Substitutions in a minibinder against a Micromonospora tetracyclin repressor-like protein

The target was the Tetracyclin repressor-like C-terminal domain-containing protein from Micromonospora.

Target sequence: MSGLRPAALRAGNDLVDVLGDLLRGTSRLVAVPGETVPQRQDEFVARFVAGVGGDGGLVGDAVARRAARRAAEELLADDSPVTTALRTGEGSVRITGDLFCRIYRFFFGDIVAGYVDTAIAEGVPLAMSLAVPLDPTGLVASTVAAHVLDVLPDPCAEAASRPPRGGLLVETAHELLTRTVETALGTWEAQP

Starting binder sequence: MTIFERTKQEIREAAAAGDIEAVNRAVSRYRVEHLDEIEKPENQPDYVDVMVVYAFILLRSAN

Structure prediction before any mutation:
């Protein structure tokens, strides 16, 4: 798949920076225009995708942008501090380290899901007008992503293990990115 | 052995031999030749399982 590994690594670096700003309470992504909460949520997602997904034109870039959008939507889950900040109009938010790490791993899980859907479509050309989708309801891709998620590095666990009593989460996440991308994109360690 | 189990065995054997083109052909043939079984809603979990095995083979072969 053209450009996926570089796109995943670039988007991963941007993701860690964006999530780092949310972690530190310095993000401007919640200071968005909009008369309604859904409008502000839509603007948050658009700006998150612009900051993480980039604007590249290759298939790998599109997979990364999809993953960025879905990560932003996961950040907006009910009772999320991001959703609360958008609802109240406060213009600032601080997410937890646990949310940081959940979104980090969710993002790379979704990159795997997007890669699987593309790879199956490339390997099994439709021989006729078959009624059965290659991946009905996304179950194939989500199942593979779930297995990969079990083996993806967890920046929270890694930071907690570093002497002297833990490392900095954002720095640890940046250092893990190469290993995370290699694991997500089908190193031998990613197989069940 | 069901058609789903036979297909999984076939593509695992082709993958072990390093023949990704044979894996792709086997999956394509399976979908065409067994469409009537695959279309049954009660068989969707088994079909998904075949395609999950195929997806892991593709992930492994990409590197």
């Amino acid at each position: 798949m053209s450009g996926l590994r570089p796109a995943a690594l670039r988007a991963g670096n941007d993701l860690v920076d964006v999530l780092g700003d949310l972690l530190r309470g310095t993000s401007r992504l919640v200071a968005v225009p909009g008369e309604t909460v859904p409008q502000r949520q839509d603007e948050f997602v658009a700006r998150f995708v612009a900051g993480v997904g980039g604007d590249g034109g290759l298939v790998g870039d599109a997979v990364a942008r999809r993953a960025a959008r879905r990560a932003a939507e996961e950040l907006l889950a009910d009772d999320s501090p991001v959703t609360t900040a958008l609802r109240t109009g406060e213009g600032s938010v601080r997410i937890t380290g646990d949310l940081f790490c959940r979104i980090y791993r969710f993002f790379f899980g979704d990159i795997v899901a997007g890669y699987v859907d593309t790879a199956i479509a490339e390997g099994v050309p439709l021989a006729m007008s078959l009624a059965v989708p290659l991946d009905p309801t996304g179950l194939v891709a989500s199942t593979v992503a779930a297995h990969v998620l079990d083996v993806l590095p967890d920046p929270c666990a890694e930071a907690a293990s570093r002497p002297p009593r833990g490392g900095l989460l954002v720095e640890t996440a940046h250092e893990l990115l190469t290993r995370t991308v290699e694991t997500a994109l089908g190193t031998w360690e990613a197989q069940p | 052995m069901t058609i789903f189990e036979r297909t999984k065995q076939e593509i695992r054997e082709a993958a072990a031999a390093g023949d990704i083109e044979a894996v792709n052909r086997a999956v394509s043939r399976y979908r065409v030749e067994h469409l009537d079984e695959i279309e049954k809603p009660e068989n969707q979990p088994d079909y998904v399982d075949v395609m999950v095995v195929y997806a892991f083979i593709l992930l492994r072969s990409a590197n």

The structures and binding outcomes described here were all predicted by computation, and none was measured.

(1) Following V52->Q, the target was predicted to be bound less well than by the starting design, which remained the template (the best design so far). V52, in the binder's third helix, had packed against target V140 and T143. The variant gave no reliable pose, so the contacts of Q52 are unknown. A longer, polar side chain was probably a poor match for this largely nonpolar site.

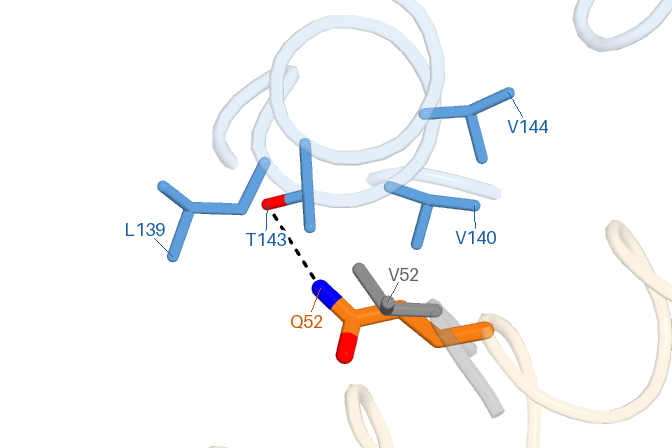
V52->Q near target L139, V140, T143 and V144, with the old side chain in gray, the new one in orange and target residues in blue. The close-ups each come from a single predicted structure, whose polar contacts are dashed; a bond that most other predictions lack is treated as absent in the text.

(2) The variant with L59->P and R60->Q, both late in helix 3, showed a loss in predicted affinity and was dropped. L59 had touched target Y115 and V116, whereas P59 touched Y115 and W188. Position 60 exchanged packing against target Q191 for a hydrogen bond to the W188 backbone, and binder N63 lost its bond to the target G186 backbone. Proline lacks the amide hydrogen that sustains a helix and is the likelier cause, although it was not tested alone.

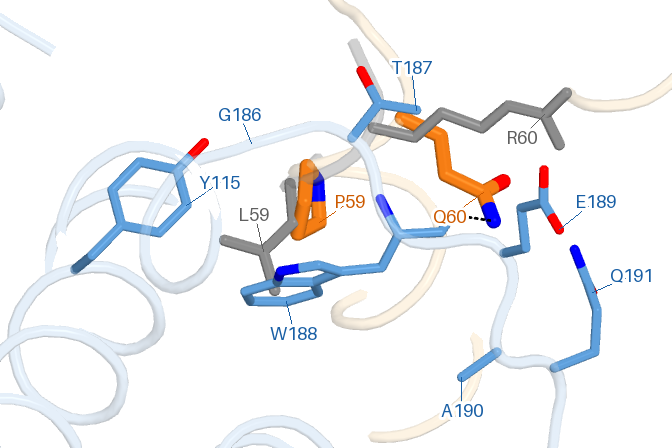
L59->P and R60->Q, with target Y115 and residues G186 to Q191.

(3) When A55->K and R60->L were introduced into the template, predicted binding was greatly weakened, and neither was kept. No dependable pose emerged. In the template, the small A55 in helix 3 sat against target V116, and R60 against Q191. Lysine may have forced bulk and charge into a tight nonpolar space, but the loss of a polar side chain at 60 could also have contributed.

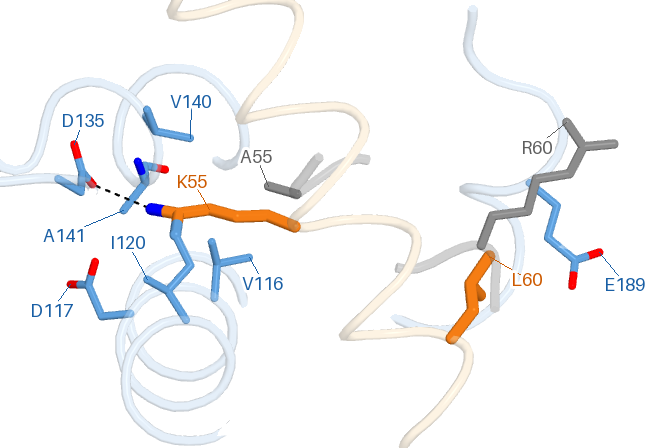
A55->K and R60->L, with target residues including V116, I120, V140 and E189.

(4) With I38->L and L58->F, the binder was predicted to hold the target less firmly, and the template stood. In helix 2, L38 did not maintain the contact of I38 with target V132. In helix 3, L58 had packed against target A119 and I120, but F58 retained only A119, suggesting that a rigid ring fitted less well. Binder Q44 and V52 gained contacts, while N24 left target G123 and both Y47 and N63 lost a hydrogen bond. The effects of the two substitutions could not be separated.

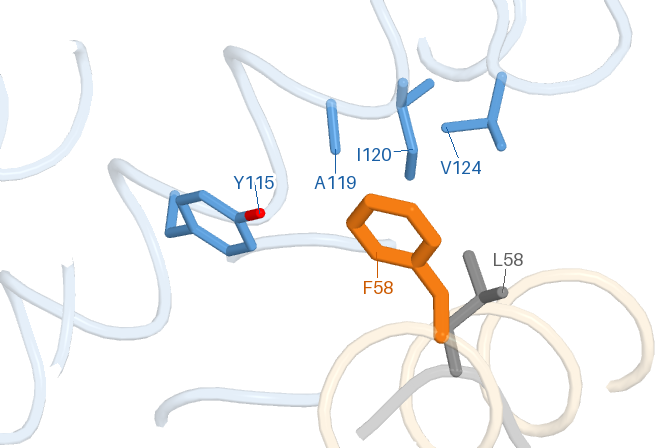
L58->F, with target Y115, A119, I120 and V124.

(5) Following I38->E and N63->Q, the target was expected to be bound more weakly than by the template, which was retained. The charged E38 made no lasting contact, and binder E39 also left target V132. The terminal N63 had hydrogen-bonded to the backbone of target L185 and G186, whereas Q63 only packed against L185. An extra methylene may have carried the amide out of position, though the losses at V132 offer an equally plausible explanation.

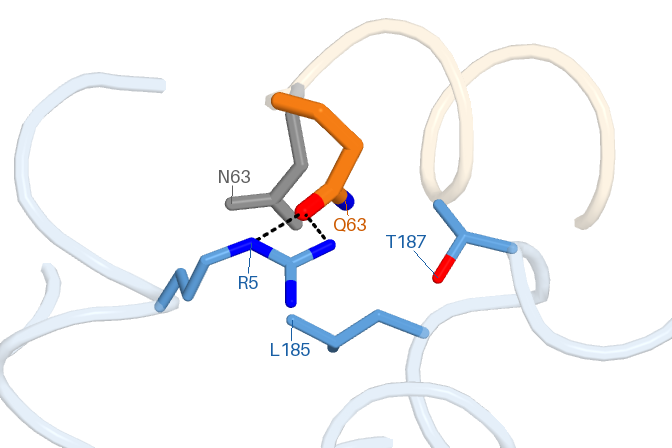
N63->Q, with target R5, L185 and T187 and the old binder superimposed on the new pose.

(6) The variant carrying V52->I and R60->S showed essentially no change in predicted affinity and was not adopted. I52 packed against target V140 and T143 just as valine had, consistent with their shared beta-branched, nonpolar character. S60 gave up packing against target Q191 and hydrogen-bonded to the W188 backbone. Binder R31, V48 and N63 each lost a contact at no evident net cost. The length and charge of R60 thus appeared dispensable, at least alongside I52.

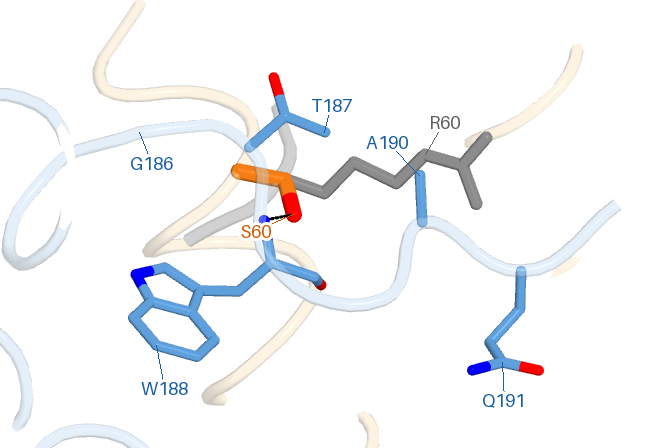
R60->S, with target G186, T187, W188, A190 and Q191.

(7) When Y54->L and F56->M were introduced into helix 3, modelled binding was weakened, and the pair was discarded. Y54 had covered target I120 and V124, but L54 reached only V124. F56 had packed against target V144, H147 and Q191, whereas M56 lay against W188 and E189. Binder M51 and V52 gained contacts, and N24, I38 and Y47 lost some. Removing both rings probably left the target's helical surface less well covered.

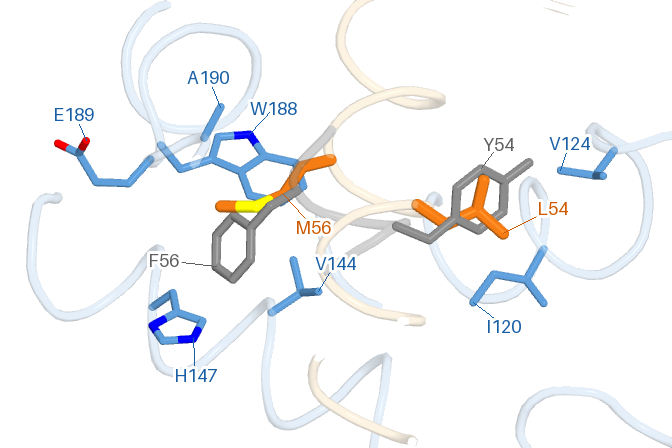
F56->M and Y54->L, with target residues including I120, V124, V144, H147 and W188.

(8) With V52->L and N63->H, the binder's predicted hold on the target was looser, so the template was unchanged. L52 still packed against target V140 and T143, although nearby binder V48 lost V140. H63 kept the packing and backbone hydrogen bond at target G186 but not the bond to L185. Either leucine's different branching or the missing bond could have mattered, and these modest changes did not identify a cause.

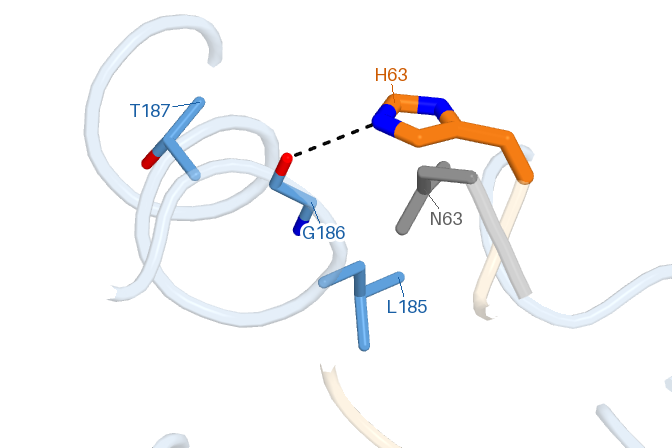
N63->H, with target L185, G186 and T187.

(9) Following I38->V and M51->F, the target was predicted to be bound less well, and neither substitution was carried forward. The shorter V38 lost steady contact with target V132. In helix 3, F51 kept the methionine's contact with target V140 and added L134. However, binder V48 lost V140, and Y47 and N63 lost hydrogen bonds to the target backbone at P133 and G186. The ring may have gained its contact at its neighbors' expense, but V38 may share the responsibility.

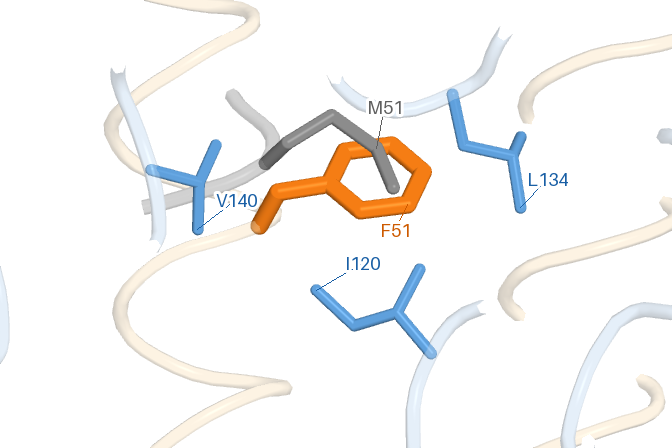
M51->F, with target I120, L134 and V140.

(10) The variant with Y47->F and A62->R registered a loss in computed affinity and was set aside. Y47, early in helix 3, had packed against target V132 and P136 and hydrogen-bonded to the backbone of P133 and L134. Lacking the hydroxyl, F47 only grazed L134. Near the binder's end, A62 had scarcely reached target Y115, whereas R62 packed against Y115 and A119 and formed a salt bridge with E122. Losing the tyrosine's hold on the target loop probably outweighed these gains, although neither substitution was isolated.

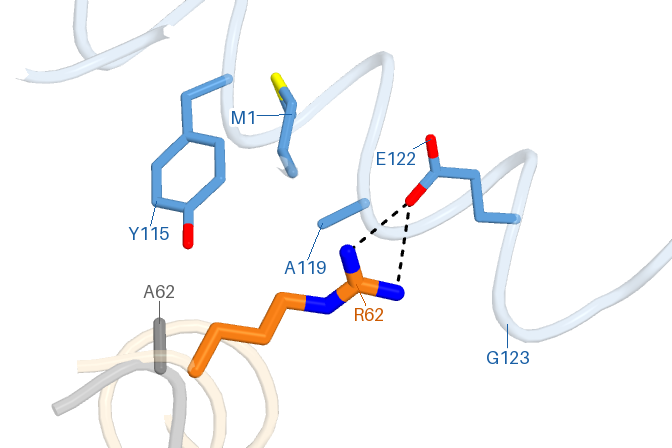
A62->R, with target M1, Y115, A119, E122 and G123.

(11) When Y54->L was introduced alone, predicted binding was weakened, and tyrosine was kept. L54 lost the packing against target I120 and V124 and merely brushed L126. In helix 2, binder N24 left target G123, and L35 and I38 left V132. New contacts from binder M51, V52 and N63 did not compensate. The tyrosine ring appeared both to cover a nonpolar patch and to help seat the neighboring helix, which could account for some of the loss in variant 7.

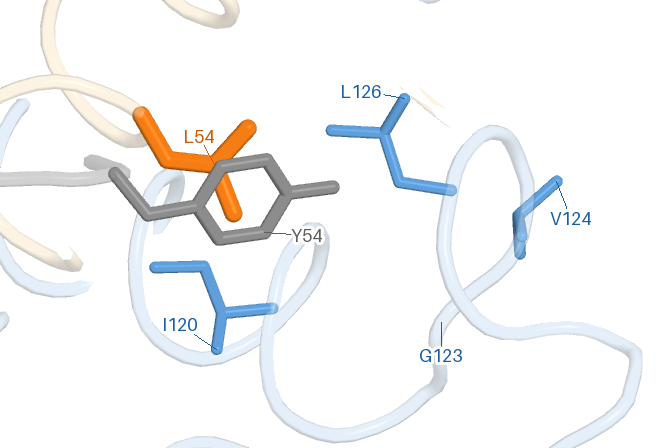
Y54->L, with target I120, G123, V124 and L126.

(12) With V48->T, the binder was predicted to hold the target less firmly, and valine stayed. V48, in helix 3, had packed against target L139 and V140, but T48 touched only L139. Binder Y47 and N63 also lost their hydrogen bonds to the target backbone at P133 and G186. Threonine is close to valine in shape, so the likely cost lay in placing a hydroxyl against a hydrophobic surface.

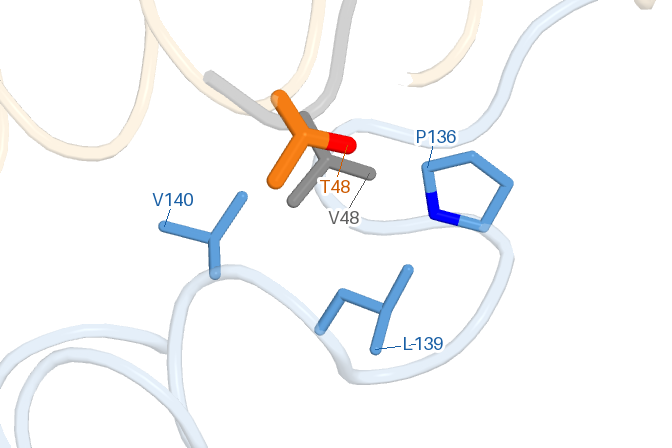
V48->T, with target P136, L139 and V140.

(13) Following A55->G, the target was predicted to be bound better than by the template, and this variant became the new template. A55 had packed against target V116, whereas G55 only lightly touched V116 and V144. No added packing explained the gain, and glycine ordinarily destabilizes a helix. Removing the methyl group may have let helix 3 settle closer to the target, an inference consistent with the result for the lysine-bearing variant 3.

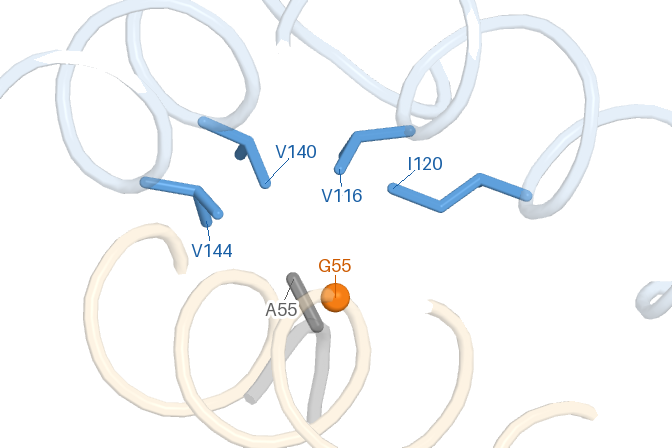
A55->G, with target V116, I120, V140 and V144.

(14) The S61->T variant showed about the same predicted affinity as the template and was not taken up. Neither side chain, near the end of helix 3, made a persistent contact with the target, so an added methyl group had little to act on. Binder N63 lost the hydrogen bonds it made in this template to target R5 and the L185 backbone, suggesting that these terminal bonds contributed little.

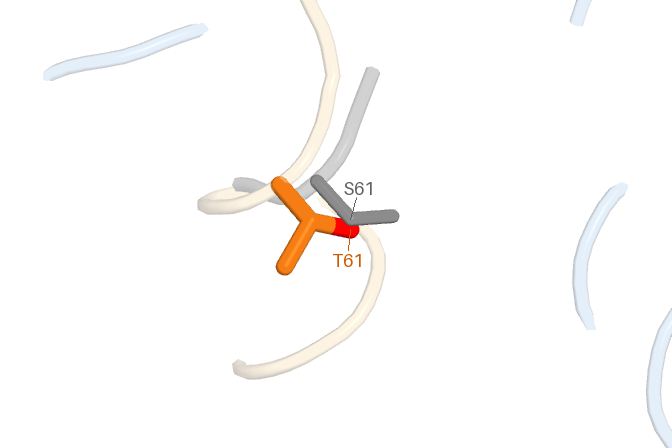
S61->T, with no target residue near enough to be drawn.

(15) When V32->R and Q44->L were introduced, predicted binding improved, and both entered the template. V32, in helix 2, had only brushed target L130, and R32 had no steady contact. At the start of helix 3, Q44 had only grazed target L139, whereas L44 packed against P136. Target L130 changed partners from binder R31 to L35, and binder R12 and N63 each lost a hydrogen bond. Leucine plausibly extended the hydrophobic interface while arginine suited an exposed site, but neither could be credited alone.

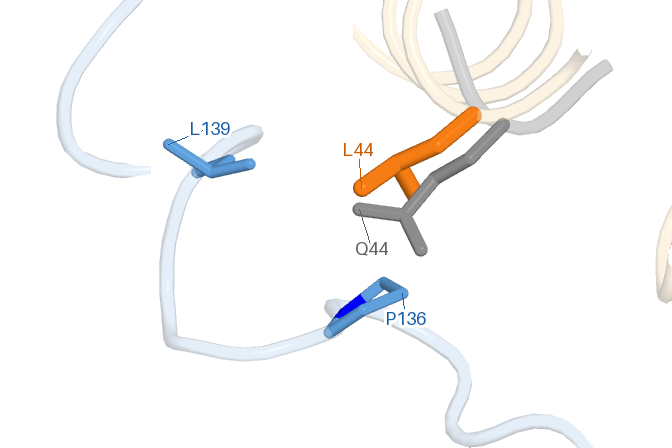
Q44->L, with target P136 and L139.

(16) With E39->R and F56->L, the binder was predicted to hold the target far less firmly, and the template was kept. R39, in helix 2, packed against target V132 as glutamate had. In this template F56 spanned target V144, H147, W188, A190 and Q191, whereas L56 made only glancing contact with V144. The pose shifted, and binder V27 and L35 lost target V124 and L130. Removal of the broad aromatic contact was the likelier cause, in line with variant 7, though the charge reversal may have contributed.

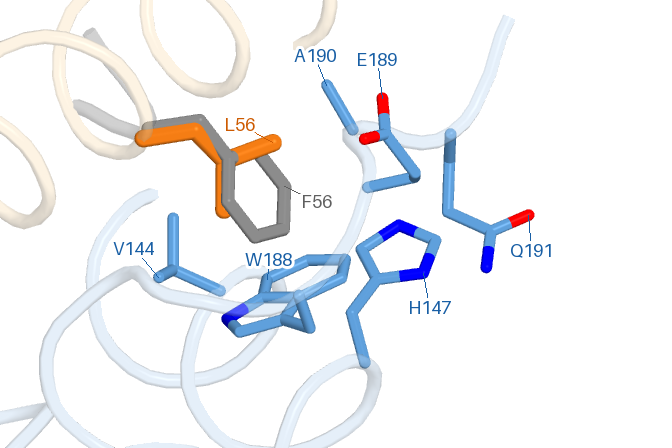
F56->L, with target V144, H147 and residues W188 to Q191.

(17) Following Y54->W and R60->F, the target was expected to be bound much more weakly, and both were rejected. In the template, Y54 packed against target I120 and V124, and R60 hydrogen-bonded to the W188 backbone. The variant could not be placed with confidence, leaving the cause uncertain. Tryptophan may have been too large for the tyrosine's site, and phenylalanine has no side-chain group able to replace the arginine's hydrogen bonding.

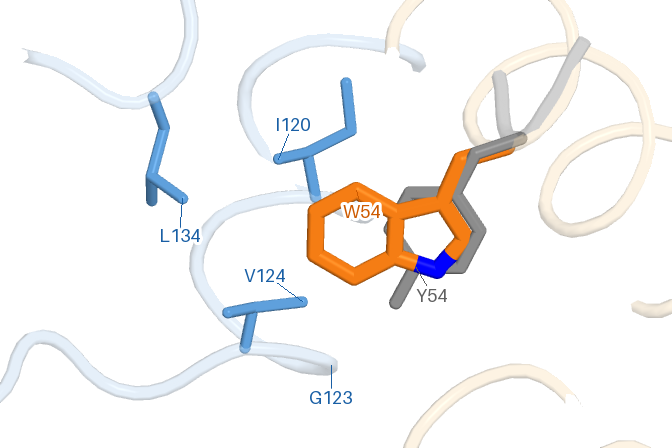
Y54->W, with target I120, G123, V124 and L134 and the variant superimposed on the earlier design's pose.

(18) The variant with R31->L and L59->V showed a gain in predicted affinity and became the template. R31, in helix 2, had hydrogen-bonded to the backbone of target V132 and P133 and packed against L134. L31 gave up those bonds and packed against M128 and L134. The smaller V59 kept target Y115 and L185 but released V112 and W188. Binder F56 gained target V148, while L35, I38 and E39 lost their contacts with L130 or V132. A better nonpolar fit at 31 or closer seating of helix 3 could explain the gain, but the two were not tested separately.

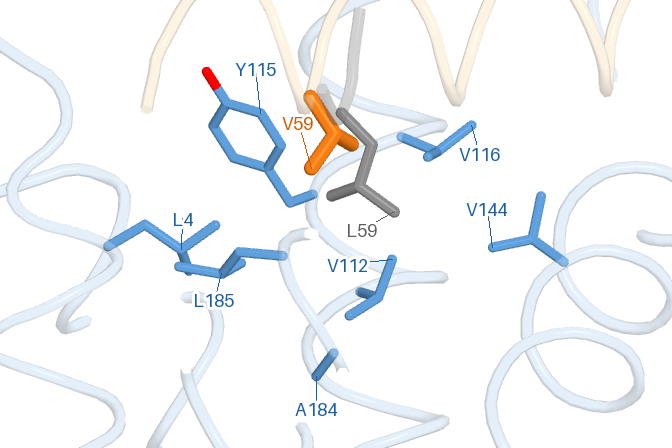
L59->V, with target L4, V112, Y115, V116, V144, A184 and L185.

Variant 18 was the best design overall, combining R31->L, V32->R, Q44->L, A55->G and L59->V. It was predicted to bind far better than the starting design, and its interface was modelled with confidence.

Final binder sequence: MTIFERTKQEIREAAAAGDIEAVNRAVSRYLREHLDEIEKPENLPDYVDVMVVYGFILVRSAN

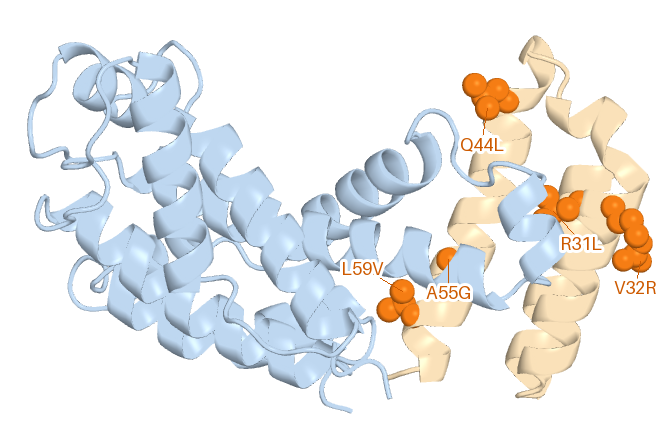
The final complex, with the target in pale blue, the binder in pale orange and side chains that differ from the start as orange spheres.

The predictions favored a mostly hydrophobic face on binder helix 3, laid against the target's helices. In the final design, binder L44, V48, M51 and V52 together covered target I120, L139, V140, T143 and V144, while L58 and V59 covered Y115, A119, I120 and L185. These positions were best served by aliphatic side chains or methionine, and isoleucine appeared tolerable at 52. Glycine was preferred to alanine at 55. From helix 2, N24 met target G123 and L31 met M128 and L134.

The predictions also favored keeping three aromatic binder residues. Y47 hydrogen-bonded to the target L134 backbone, Y54 packed against target I120 and bonded to the G123 backbone, and F56 lay against target V144, H147 and V148. Polar residues appeared suitable at 32, 60 and 61. Binder N63 touched target R5 and L185, but its hydrogen bonds varied, and packing against target V132 was absent from the best design.

The clearest changes to avoid, each predicted to weaken binding on its own, were threonine at 48, glutamine at 52 and leucine at 54. Paired substitutions argued less directly against lysine at 55, proline at 59, new rings at 51 or 58, phenylalanine at 47, tryptophan at 54, loss of the ring at 56 and hydrophobic residues at 60.